# Designing a minibinder around a tryptophan

A tryptophan sits on a strand of a Streptomyces protein from peptidase inhibitor family I36, with a second tryptophan two residues along. That protein is our target, and the binder is a 70-residue miniprotein.

Target sequence: MTSIRRRIGVTIAAALSLGFTSMVPMVSAHASPSAYQCDEGRDRDGNLVVFADQNYEGECRAWSNPQVGDLRNQGFNDQISSLKNRTANTLCFYSEERNQGAVMKVQPWQWQTSISLNDQISSFDYC

Starting binder: QEENLNTKEEYIAQFLELRKEAKEGLLSKESRIALAKSFLKMLKENPDLGFTKEEIKKIIKALKKIVKAQ

The predicted pose of the binder on its target:
């Protein structure tokens, strides 16, 4: 019984029933998990993995080729709060689209439970 | 500068999870080498995290085992 959906599912269940029968408003954020949710195969080595909440919690996205000029096109702009660089490459994360603005650099295989550009990242690329 | 907001305890948790992934066969040989290099660099560049010499020695030994795993 490892950490399949249980890490994510258990964490999210706490948002049930905010005064109505919603299942989990944050989970209900909703529901395109196959397109944008990490699963065991998509967050293995070779990927950048990002999370909407700190401590590797919340909605998750992964890229095998982490070159994204505008996270608004991915529905994840200004949401990244923790991340795992599971690639062998240094990655740069930017506060504005198209590699502009403030930058933070994450070394290969560094995981960050929190980040200096919390909820501000709009683009990222190899550097 | 490179991003580094992790505490010593957070790095220990990361190490333990990576060791578990290696034991479960979830990491390629290339990935095990790369993560070991990254962890060693982190230890060298961040002496203020409070890892003792004894702890560093144990971590290095464990990283070598992760790289050598078949």
């Amino acid at each position: 019984m490892t950490s399949i959906r249980r890490r994510i599912g258990v964490t999210i269940a706490a948002a049930l029933s905010l005064g109505f029968t919603s299942m989990v408003p944050m989970v209900s954020a909703h529901a395109s998990p196959s397109a944008y949710q990490c699963d065991e195969g998509r967050d293995r080595d070779g990927n950048l993995v990002v999370f909407a909440d700190q401590n590797y919690e919340g909605e998750c996205r992964a890229w095998s080729n982490p070159q994204v000029g505008d996270l608004r096109n991915q529905g994840f702009n200004d949401q990244i709060s923790s991340l795992k660089n599971r690639t062998a490459n240094t990655l740069c994360f930017y506060s504005e689209e198209r590699n502009q603005g403030a930058v933070m650099k994450v070394q290969p295989w560094q995981w960050q439970t929190s980040i200096s550009l919390n909820d501000q990242i709009s683009s990222f690329d190899y550097c | 500068q490179e991003e580094n907001l992790n505490t010593k305890e957070e790095y220990i948790a990361q190490f333990l999870e990576l060791r578990k992934e290696a034991k479960e066969g979830l990491l390629s040989k290339e990935s095990r080498i790369a993560l070991a290099k990254s962890f060693l660099k982190m230890l060298k560049e961040n002496p203020d995290l409070g890892f003792t010499k004894e702890e560093i020695k144990k971590i290095i030994k464990a990283l070598k085992k992760i790289v050598k795993a078949q």

All structures and binding effects here are predicted by computer, not measured at the bench. Each step changes the parent sequence, the best binder so far, and is compared with it.

## The helices facing the tryptophans

Step 1 changes L to F at position 35 and is predicted to be tolerated. Either side chain rests against target W109 from the binder's second helix. With no evident advantage to the ring, leucine stays.

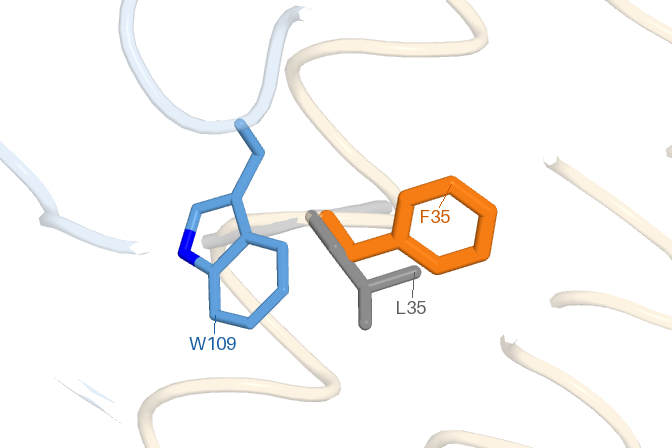
L to F at position 35 beside target W109, with the old side chain gray, the new orange and the target blue. Throughout, dashed lines are the polar contacts of just the one model drawn; some don't hold up in repeat predictions, and the text doesn't count them.

Step 2 combines E to Y at position 10, E to N at 17 and K to G at 41, and underperforms in silico. The binder docks differently, with position 10 hydrogen bonding to the target's W111 backbone instead of T113. Binder N17 still meets W111, while position 41 loses its glancing contact with target Q107. No single change can be blamed.

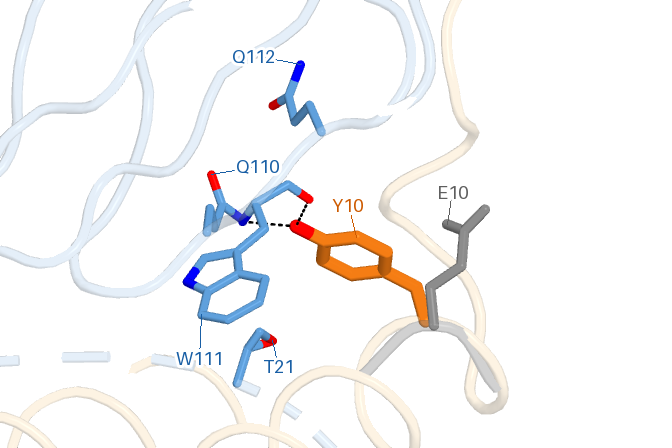
E to Y at position 10 near target Q110, W111 and Q112, with the old binder overlaid on the new pose.

Step 3, E to M at position 17, brings a large predicted loss. Methionine still lies against target W111, but the binder shifts, and its N6 and Q14 lose their original hydrogen bonds to the target backbone. Glutamate may help align the first helix.

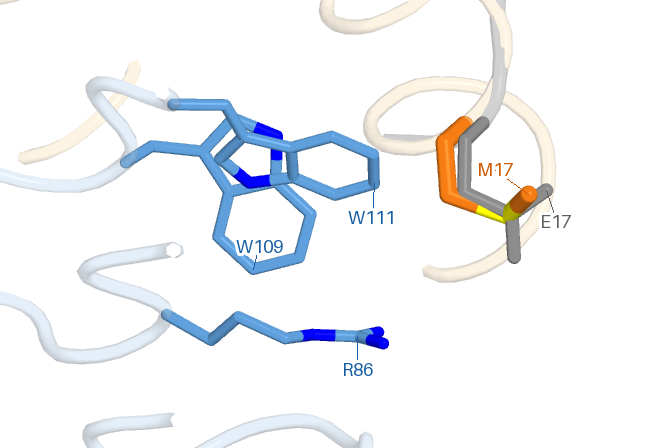
E to M at position 17 near target R86, W109 and W111, with the old binder overlaid on the new pose.

Step 4, S to R at position 38, is predicted to be damaging. Serine hydrogen bonds to the backbone of target P108, whereas arginine leans on target W109 and Q110. The binder moves and its L18 leaves W109, suggesting that the long side chain fits poorly.

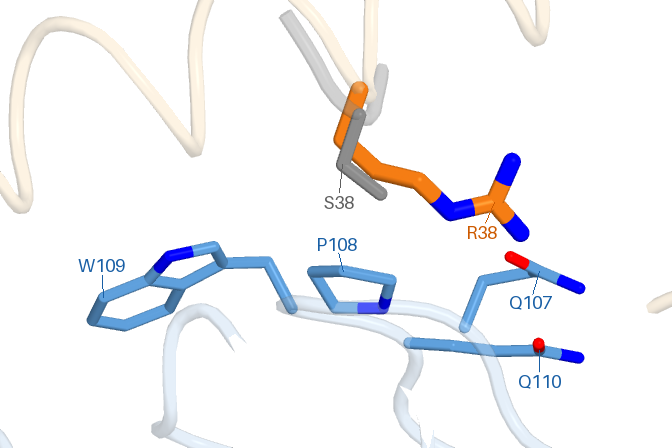
S to R at position 38 near target P108, W109 and Q110.

Step 5 makes three changes, Y to A at position 11, E to L at 17 and L to Q at 18, and underperforms badly in silico. In the parent sequence, Y11 grazes target Q110, E17 meets W111 and L18 touches both tryptophans. The variant cannot be placed reliably, so its contacts are unknown.

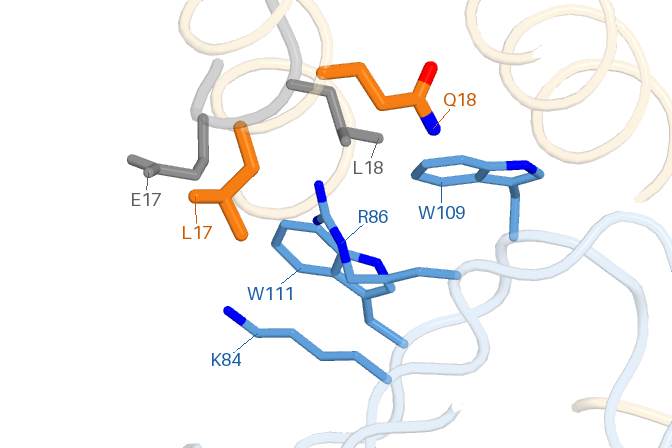
E to L at position 17 and L to Q at 18, overlaid on the earlier pose near target W109 and W111.

## Hydrogen bonds to the target backbone

Step 6 changes N to E at position 6, Q to L at 14 and S to I at 38, for a large predicted loss. The original residues hydrogen bond to the target backbone at W111, W109 and P108, respectively. Leucine and isoleucine side chains cannot make such bonds, which may be why no dependable pose emerges.

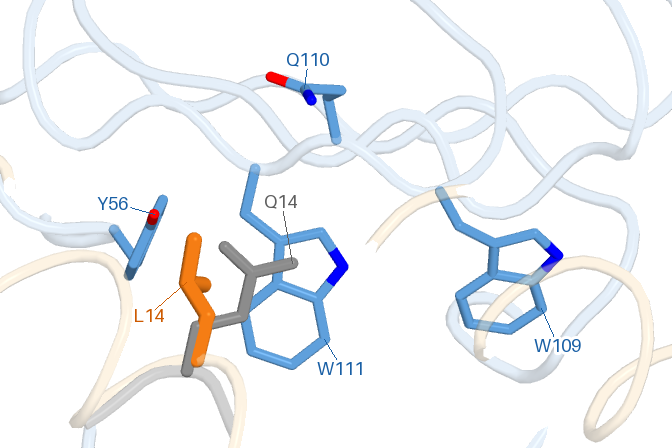
Q to L at position 14, overlaid on the earlier pose near target W109, Q110 and W111.

Step 7, with Y to K at position 11, Q to N at 14 and L to M at 35, underperforms in silico. Binder K11 gains a hydrogen bond to target Q110, the shorter N14 bonds to the backbone of W111 instead of W109, and M35 stays on W109. The binder shifts, however, and its E3 loses backbone pairing with target K105, a possible source of the cost.

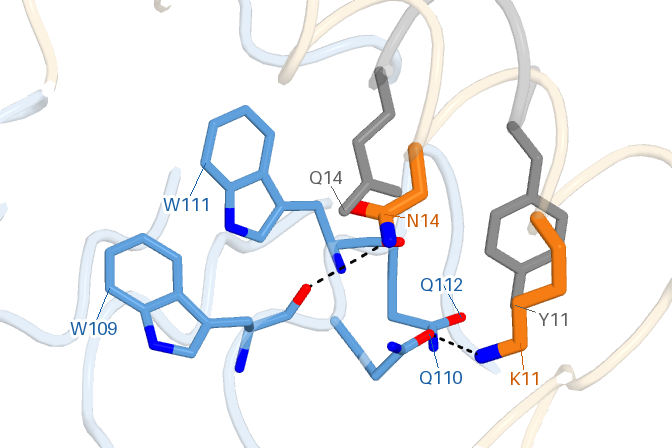
Q to N at position 14 and Y to K at 11 near target W109, Q110 and W111.

## The loops and their neighbors

Step 8, L to K at position 26, is predicted to be advantageous. In the loop between the binder's first two helices, leucine only skims target E40, R44 and D45. Lysine forms a salt bridge with E40, and binder L27 settles against D45. A positive charge seems to suit this patch, even though binder E2 and E3 lose hydrogen bonds. K26 joins the parent sequence.

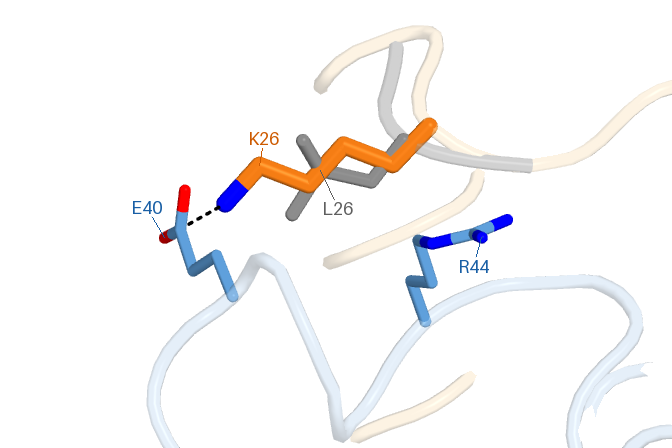
L to K at position 26 near target E40 and R44.

Step 9 brings Q to F at position 14, E to W at 17 and S to K at 28, and is predicted to be severely damaging. It replaces the hydrogen bond partners of target W109 and D45 and adds bulk beside W111. Either could matter, but the modelled placement is too uncertain to say.

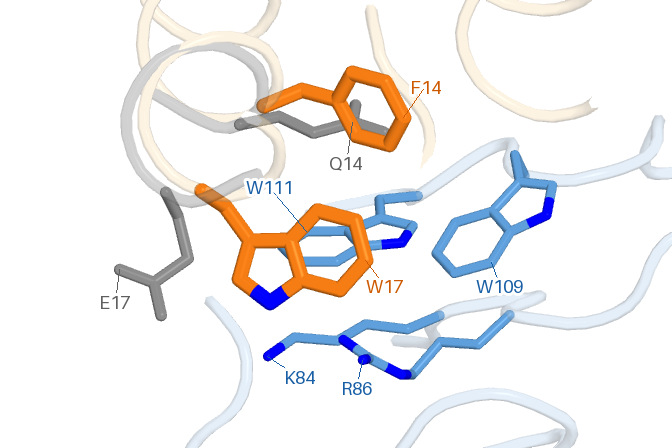
Q to F at position 14 and E to W at 17, overlaid on the earlier pose near target W109 and W111.

Step 10 changes N to Y at position 6, E to W at 21 and S to Q at 31, and the predicted loss is large. In the parent sequence, N6 bonds to target W111 and T113, E21 pairs with R86, and S31 bonds to D45 while touching W109. Larger side chains may disrupt these polar contacts, though there is no trustworthy pose to check.

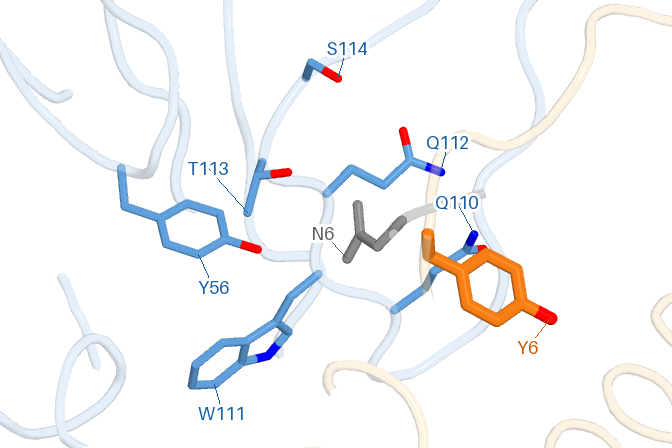
N to Y at position 6 near target W111, Q112 and T113.

Step 11, with L to F at position 18, L to R at 27 and S to V at 38, underperforms heavily in silico. The leucines had covered the target's tryptophans and D45, and valine lacks the hydroxyl that serine offers target P108. The variant's docking is unresolved, leaving the cause open.

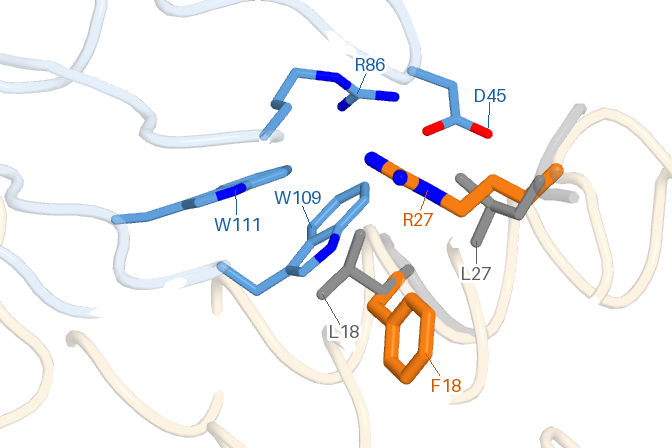
L to R at position 27 and L to F at 18, overlaid on the earlier pose near target D45, W109 and W111.

Step 12, S to N at position 31, gives a predicted loss. Asparagine keeps serine's contacts with target D45 and W109 and even adds to them, so the contacts do not explain the result.

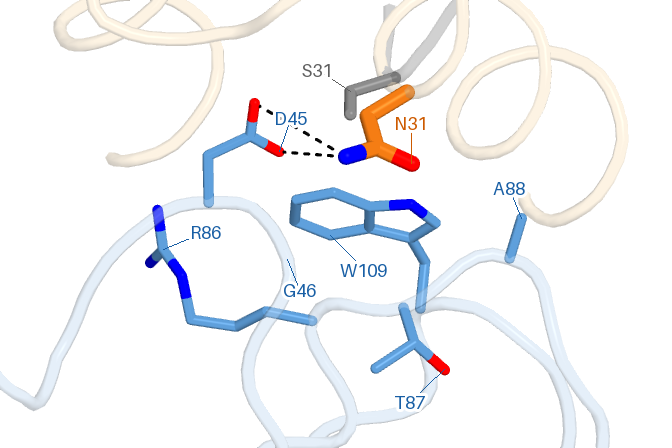
S to N at position 31 near target D45, A88 and W109.

Step 13 joins N to K at position 6 and K to H at 26 with S to N at 31, and is predicted to be very damaging. It replaces the amide that bonds to target W111 and T113 and the lysine that pairs with target E40. No clear binding arrangement emerges to show what the new residues do.

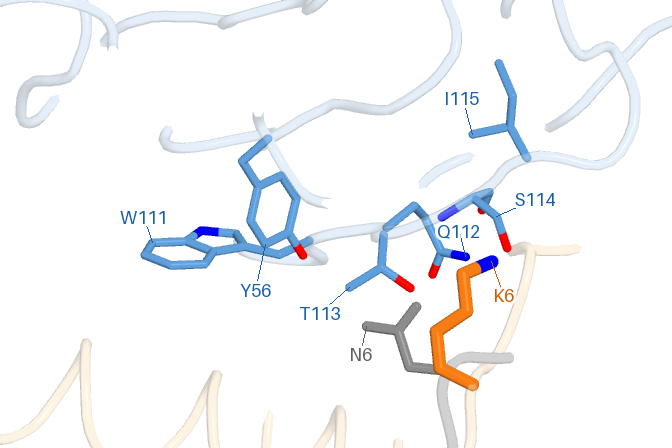
N to K at position 6, overlaid on the earlier pose near target W111, Q112 and T113.

Step 14, N to T at position 6 alone, produces a large predicted loss. Asparagine's hydrogen bonds to target W111 and T113 vanish, the binder shifts, and threonine merely brushes target S114. Polarity alone seems insufficient; the amide's reach and shape probably matter.

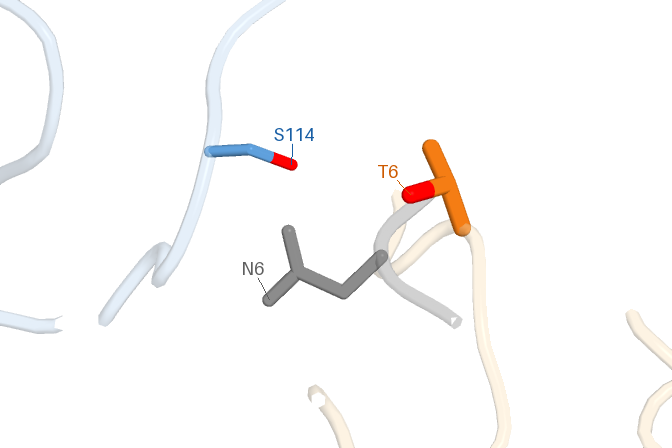
N to T at position 6 near target S114, with the old binder overlaid on the new pose.

## Between target W109 and D45

Step 15, with E to D at position 10, L to A at 18 and L to I at 27, outperforms the parent sequence in silico. Binder D10 loses the hydrogen bond to target T113, A18 touches W109 but no longer W111, and position 27 moves from target D45 onto W109. Binder E3 also regains its bonds to target S116. Alanine may make room for isoleucine, but neither change is tested alone. All three are carried forward.

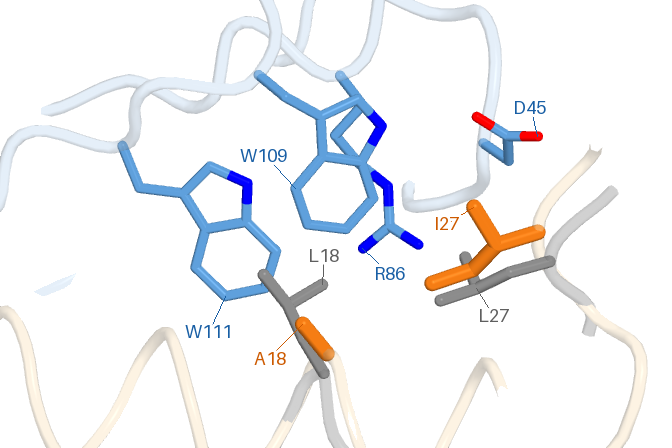
L to I at position 27 and L to A at 18 near target D45, W109 and W111.

Step 16 repeats S to N at position 31, which is now predicted to be tolerated. Asparagine keeps the bond to target D45 and also reaches the backbone of target R86 and A88, without a net benefit, so serine stays. The contrast with step 12 suggests that this change's effect depends on the surrounding sequence.

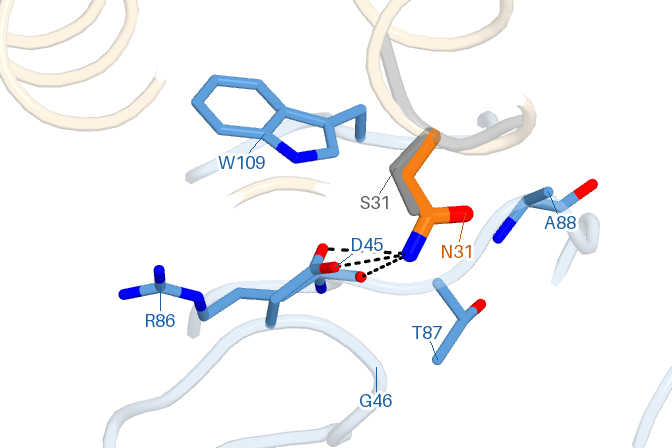
S to N at position 31 near target D45, R86 and A88.

## The whole interface

The best design comes from step 15 and far outperforms the starting binder in silico. It carries E to D at position 10, L to A at 18, L to K at 26 and L to I at 27.

Final binder: QEENLNTKEDYIAQFLEARKEAKEGKISKESRIALAKSFLKMLKENPDLGFTKEEIKKIIKALKKIVKAQ

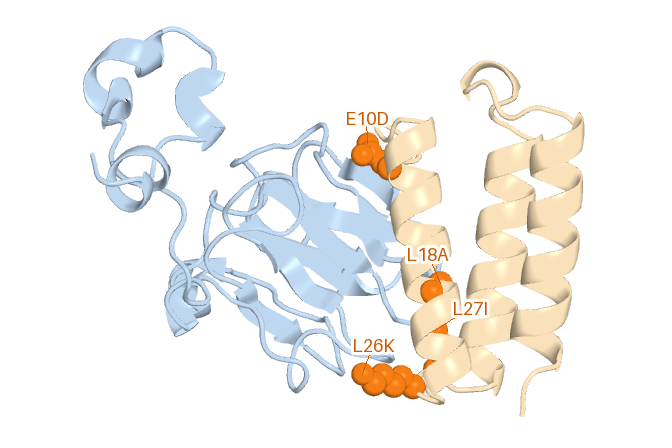
The final complex, with the target pale blue, the binder pale orange and the changed side chains as orange spheres.

The predictions favor nonpolar cover for target W109, supplied by binder A18, I27 and L35, with phenylalanine tolerated at 35. Beside target W111, they favor the polar Q14 and E17. Binder N6, Q14 and S38 reach the target backbone with amides and a small hydroxyl, while the binder's N-terminal backbone pairs with target K105.

Around that center, the models favor glutamate at 21 for target R86 and serines at 28 and 31 for target D45. Lysine at 26 brings a predicted gain, though its salt bridge to target E40 is not among the final contacts.

The clearest changes to avoid, each a predicted loss on its own, are threonine at 6, methionine at 17 and arginine at 38. Combinations that trade several polar contacts for bulky or greasy side chains also fare poorly in silico, and extra contacts alone do not ensure a predicted gain.